Student: The target is an FtsJ domain-containing ribosomal RNA methyltransferase from Actinomycetota. The site is a set of its strands and the neighbouring loops.

The target sequence is: MQLVTADLSFISITRVLPALIRACEQGGHLVLLVKPQFEAGKAEVSKGHGVITDPAIHDRVRQEVHSALIATGCDVLGWIDSPITGGDGNREFLVHATTDRPGFPA

The starting design, a 93-residue minibinder, is: SYRRFFEAVLEKPKEGESAEEVAARNAEALRRVGRELGSDEERVERVARAIEKAGRKMGLEEFRFKLLAVAGYAFIRIRSSEEYLRFLERRLQ

Folding the sequences together gives this model.
């Protein structure tokens, strides 16, 4: 089983998805830690002093990452709240996806 | 590392498999990997028992999401196998 995990800071995970998926190969799994404070806009993060508490922003972040995974050819198997909060109490999320890209090697 | 345990957690349940059956399989994978790594046997057994207990207390979907969350987070964030087990022990009780 090919398994790729990522825990990134100060960059949107959607910017590195193509590389992560290529490393995963076909039929593998990705388990990614999604951090709203690094996916939301600078103004949104500054307004909350580095903490994203707005559920609408959390939902938008998850939808954006979900759509990015689908666009790269992954199936999204589920979203799970992280059992641990991030810095300053930020909620974080795990997403579990699998690769299904039969046409392009890695 | 406990990578092979987490890989076992990721395997889909077989058709008709119950939370208790999946928990038993995952607990045995933890024991096996613990032996391979030379981990503290008492701690491995406490965590394995916690996995089994969770499988008796929950439906399959809830059990799998909880175990995936705890084991996956630990696999991403924790490099020490001893700390991995301590984290699982705290979070699965």

Tutor: All structures and outcomes here are computed predictions, with nothing measured in a lab. Each step is compared with the baseline, the best design so far.

Student: Step 1 changes the binder's L to V at position 60 and R to K at position 77, both in helix 4. The start cannot be placed reliably on the target, so neither has known contacts. What happens?

Tutor: Predicted binding is improved, and both substitutions enter the baseline. K77 forms a salt bridge with target D7, despite the like charge of target K35 nearby. V60 makes no lasting contact, so lysine seems the likelier cause, though this step cannot separate them.

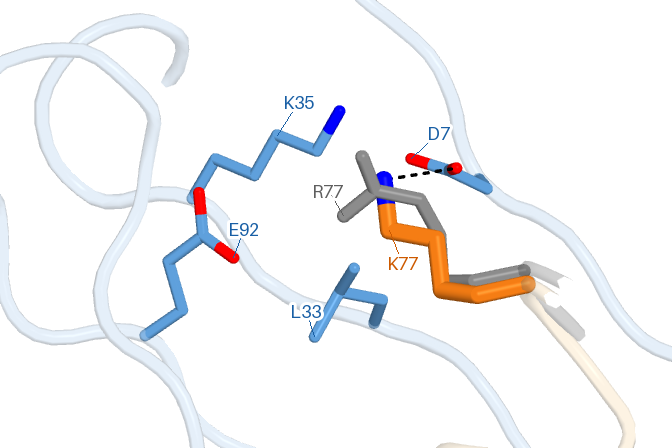
R to K at position 77 near target D7, L33 and K35, with the old side chain gray, the new one orange and target residues blue. Only one of the repeated predictions is pictured each time, with dashes for its possible hydrogen bonds; the discussion ignores those that don't recur across predictions.

Student: Step 2 is L to K at position 10, in helix 1. The leucine rests against target L3, V31 and H96.

Tutor: Computed binding goes down sharply. The binder loses its defined placement, probably because a charge is costly to bury in this largely nonpolar patch.

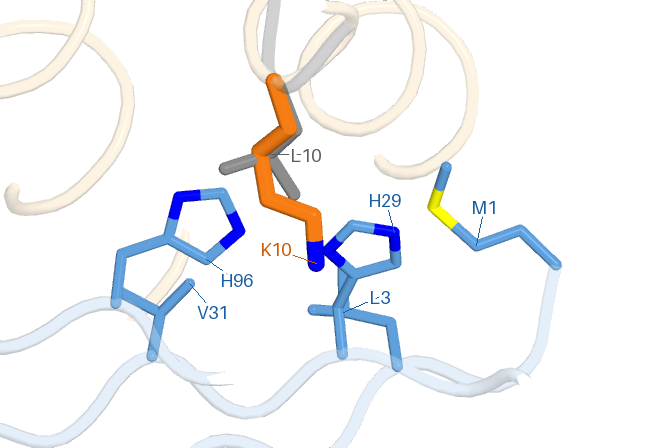
L to K at position 10, overlaid on the earlier design's pose, near target L3, V31 and H96.

Student: Step 3 is K to R at position 77, replacing the lysine paired with target D7. Does arginine serve equally well?

Tutor: It underperforms badly in silico. No reliable pose remains even with V60 present, so the lysine matters. Both residues are positive, which suggests that arginine's broader head fits poorly near target D7 and K35.

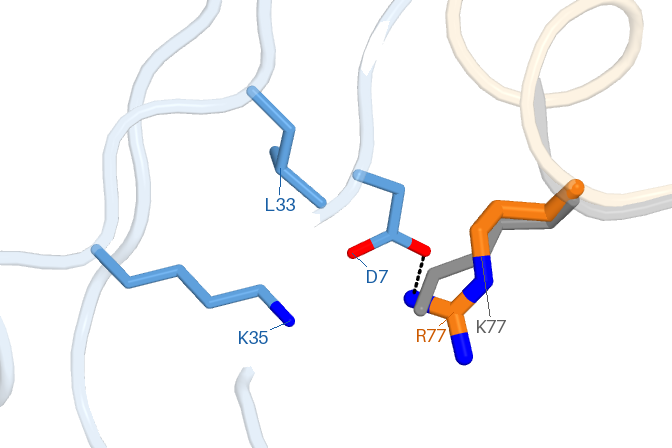
K to R at position 77, beside target D7, L33 and K35.

Student: Step 4 is I to T at position 76, where helix 4 meets target T5, D7 and V31.

Tutor: The predicted effect is strongly negative, and the binder's position becomes uncertain. Threonine is also branched, but smaller and polar, so it probably cannot supply isoleucine's hydrophobic packing.

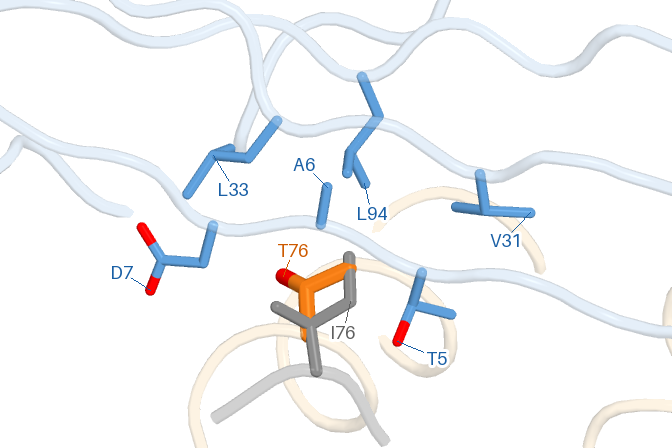
I to T at position 76, with target T5, D7 and V31.

Student: What about step 5, Y to E at position 73? This helix 4 ring lies against target P83 and I84.

Tutor: Predicted binding is greatly reduced, with no settled arrangement of the chains. Proline and isoleucine offer a nonpolar surface that likely suits a ring much better than a carboxylate.

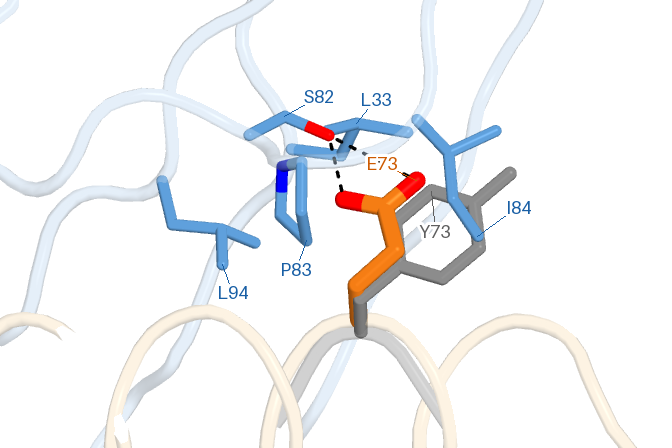
Y to E at position 73, near target S82, P83 and I84.

Student: Step 6 is F to Q at position 65, also in helix 4. The phenylalanine leans on target I80.

Tutor: Computed binding goes up substantially, and Q65 joins the baseline. Glutamine only grazes target W79 and I80, so the contacts do not explain the gain. Perhaps this spot is partly exposed and suits a flexible polar side chain.

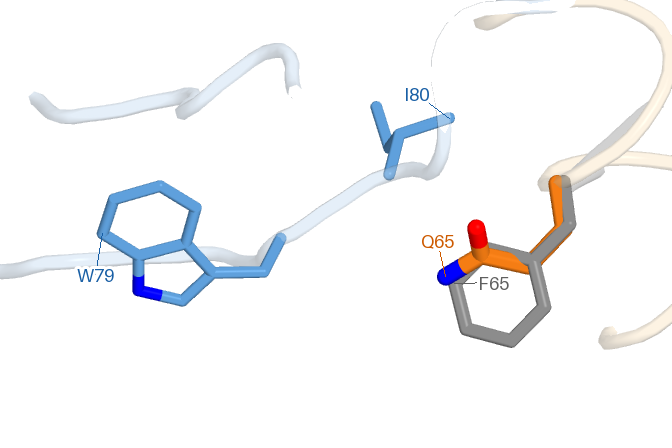
F to Q at position 65, beside target W79 and I80.

Student: Step 7 is Q to V at position 65, replacing that light contact with target W79 and I80.

Tutor: The variant underperforms in silico, so glutamine stays. Valine just brushes target I80. It is nonpolar and less comfortable in a helix, and either property could contribute.

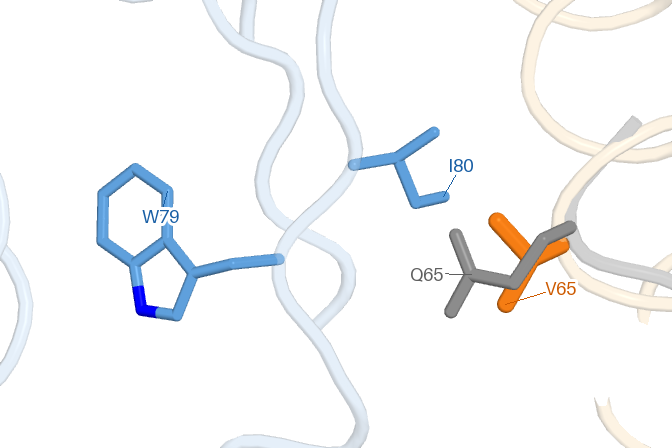
Q to V at position 65, with target W79 and I80.

Student: Step 8 is L to S at position 68, a helix 4 leucine that also touches target I80.

Tutor: Computed binding goes down steeply. Serine hardly reaches target I80, suggesting that this position needs nonpolar bulk.

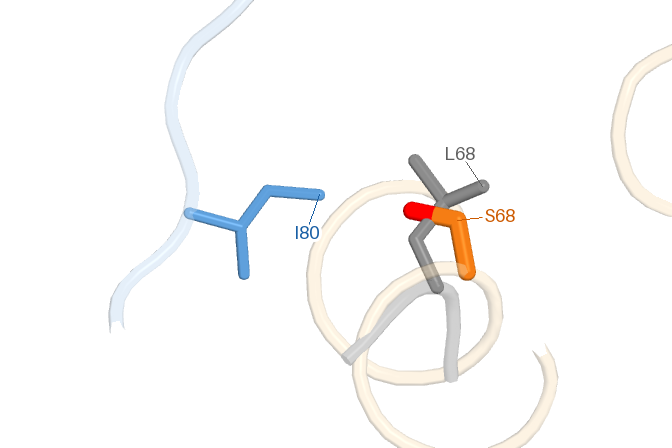
L to S at position 68, next to target I80.

Student: Step 9 replaces the same leucine against target I80, with L to F at position 68. How does that fare?

Tutor: It outperforms the baseline in silico and is kept. F68 reaches target V31, I80, L94 and H96, while binder A69 gains contact with target I80. The larger ring seems to cover strand surface that leucine leaves open.

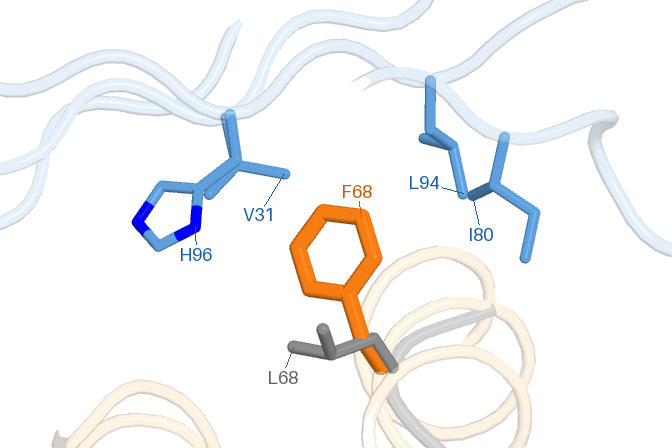
L to F at position 68, among target V31, I80, L94 and H96.

Student: Step 10 is G to A at position 72. This helix 4 glycine has no consistent contact with the target.

Tutor: The predicted effect is positive, and A72 is carried forward. Its methyl group meets target L94, plausibly filling a small gap. Alanine may also steady the helix.

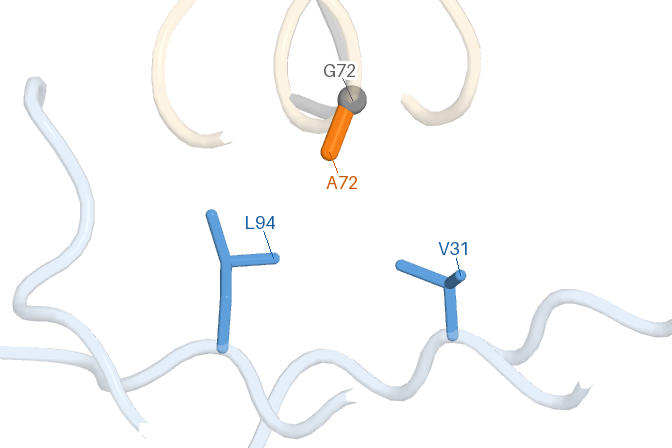
G to A at position 72, near target V31 and L94.

Student: Step 11 is F to H at position 6, in helix 1, where the ring sits against target L3 and V31.

Tutor: Predicted binding is much reduced. Histidine keeps target L3 but loses V31, and binder R3 shifts its hydrogen bond from the backbone of target M1 to that of target L3. A smaller, more polar ring probably matches this patch poorly.

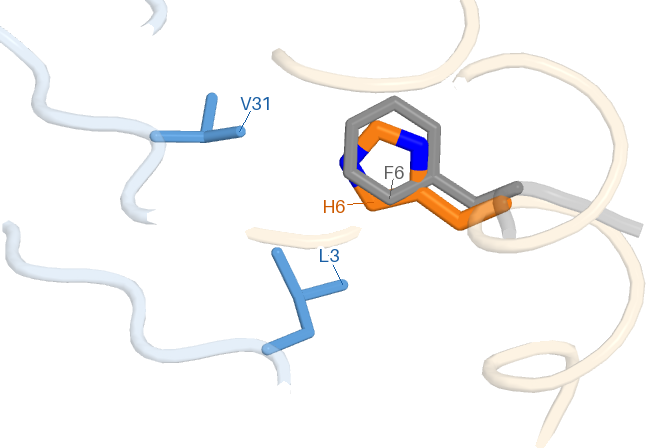
F to H at position 6, with target L3 and V31.

Student: Step 12 is next door, E to F at position 7. The glutamate touches target M1.

Tutor: There is a large negative predicted effect. F7 contacts target Q2 and L3, but binder R3 loses its hydrogen bond to target M1, and binder L10 leaves target L3 and V31. The ring may push helix 1 out of position, so a new contact can come at its neighbours' expense.

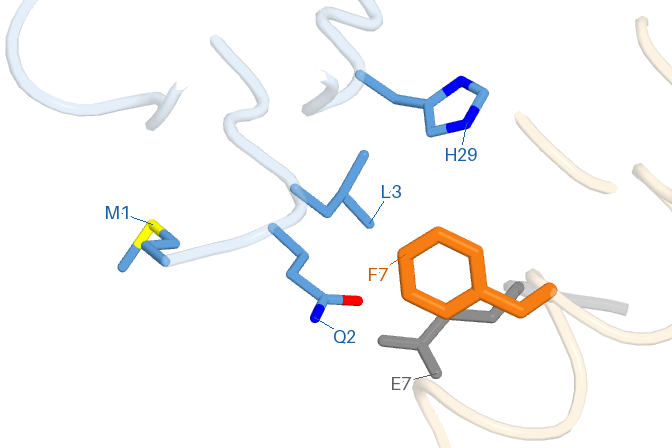
E to F at position 7, near target M1, Q2 and L3.

Student: Step 13 is A to L at position 72, where the methyl group meets target L94. What does leucine do?

Tutor: Computed binding goes down by a wide margin, and no dependable pose emerges. Taken with glycine and alanine, this suggests room for a methyl group and little more.

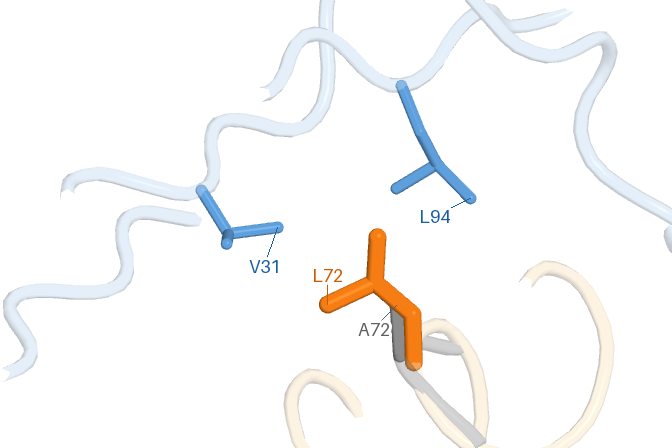
A to L at position 72, beside target V31 and L94.

Student: Step 14 combines R to V at position 3 with Q to F at position 65. In the baseline, R3 in helix 1 hydrogen-bonds to the backbone of target M1, and Q65 now rests on target I80.

Tutor: The pair underperforms severely in silico, leaving the binder without a clear placement. Step 6 casts suspicion on F65, but this result alone cannot divide the blame.

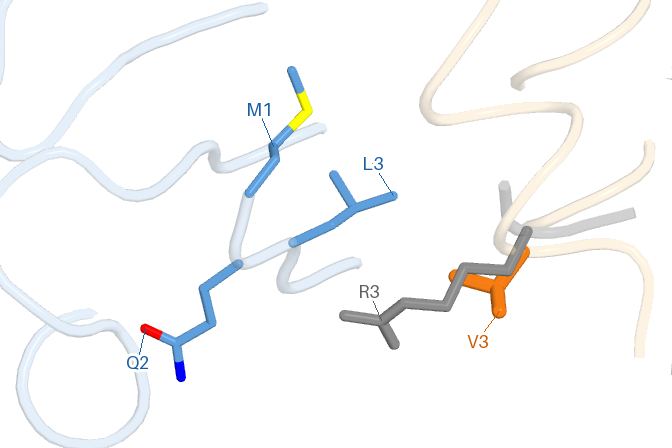
R to V at position 3, near target M1, Q2 and L3.

Student: Step 15 is R to V at position 3 alone, again replacing the arginine bonded to target M1.

Tutor: Predicted binding is reduced, though less drastically, so F65 probably adds to the previous loss. Valine's side chain cannot hydrogen-bond and only skims target L3. Binder L10 loses target L3, although binder R91 gains target I84. Arginine may help hold helix 1 in place.

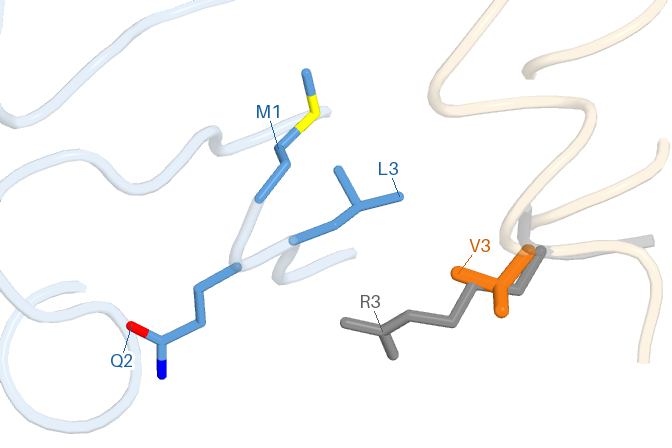
R to V at position 3, with target M1, Q2 and L3.

Student: Step 16 is Q to H at position 65, where glutamine lies against target I80.

Tutor: Computed binding goes down. Histidine touches target I80 too, so the contacts offer no explanation. Since glutamine also does better than phenylalanine and valine, its flexibility may matter along with its polarity.

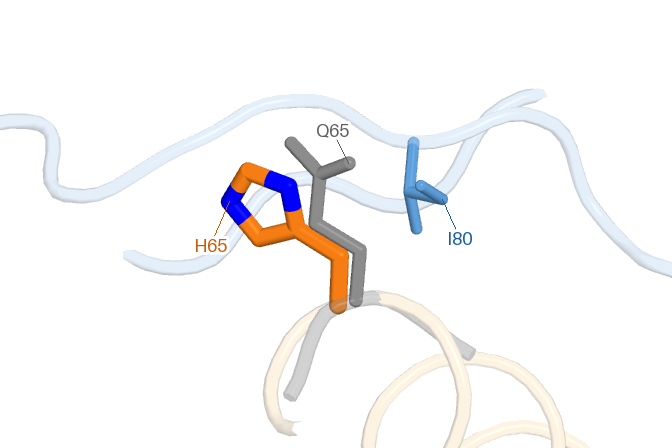
Q to H at position 65, next to target I80.

Student: Step 17 pairs F to L at position 68 with Y to F at position 73. In the baseline, F68 contacts target V31, I80 and H96, and Y73 contacts target P83 and I84.

Tutor: The predicted effect is negative, and neither is kept. F73 retains the tyrosine's partners, while L68 reaches only target I80. Binder A69, A72 and F75 lose target I80, L94 and L3, respectively. With step 9, this points to position 68, but the loss of the tyrosine hydroxyl is not tested alone.

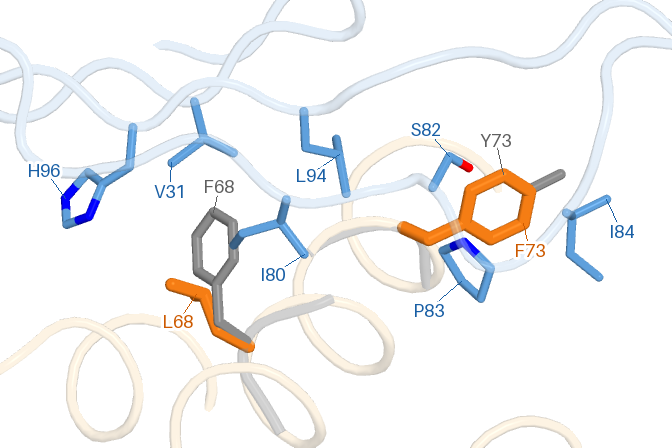
F to L at position 68 and Y to F at position 73, with target V31, I80, P83, I84 and H96.

Student: Which design is best overall?

Tutor: The one from step 10, whose predicted binding is greatly improved over the start, with a confidently modelled interface. Its substitutions give it V60, Q65, F68, A72 and K77.

Its sequence is: SYRRFFEAVLEKPKEGESAEEVAARNAEALRRVGRELGSDEERVERVARAIEKAGRKMGVEEFRQKLFAVAAYAFIKIRSSEEYLRFLERRLQ

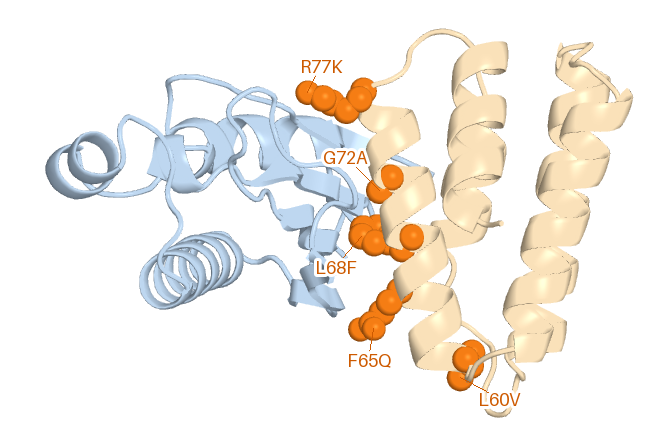
The whole final complex, with the target pale blue, the binder pale orange and side chains that differ from the start as orange spheres.

Student: So what does this target want from a binder?

Tutor: The predictions favor closely fitted nonpolar side chains across its strands. From the binder's helix 1, F6 and L10 cover target L3 and V31. From helix 4, an aromatic F68 spans target V31, I80 and H96, a small A72 meets target L94, and I76 lies on target T5 and V31.

Around that core, they favor a ring at binder position 73 against target P83 and I84, lysine at 77 for target D7, arginine at 3 for the backbone of target M1, and glutamine at 65. Binder A69, F75, F87 and R91 also make contact, but their preferences are untested.

The predictions argue against polar or charged replacements at binder positions 6, 10, 68 and 76, glutamate at 73 and arginine at 77. They also disfavor phenylalanine at 7 or 65 and leucine at 72: extra hydrophobic bulk appears to help only where it fits the target's surface, as at 68.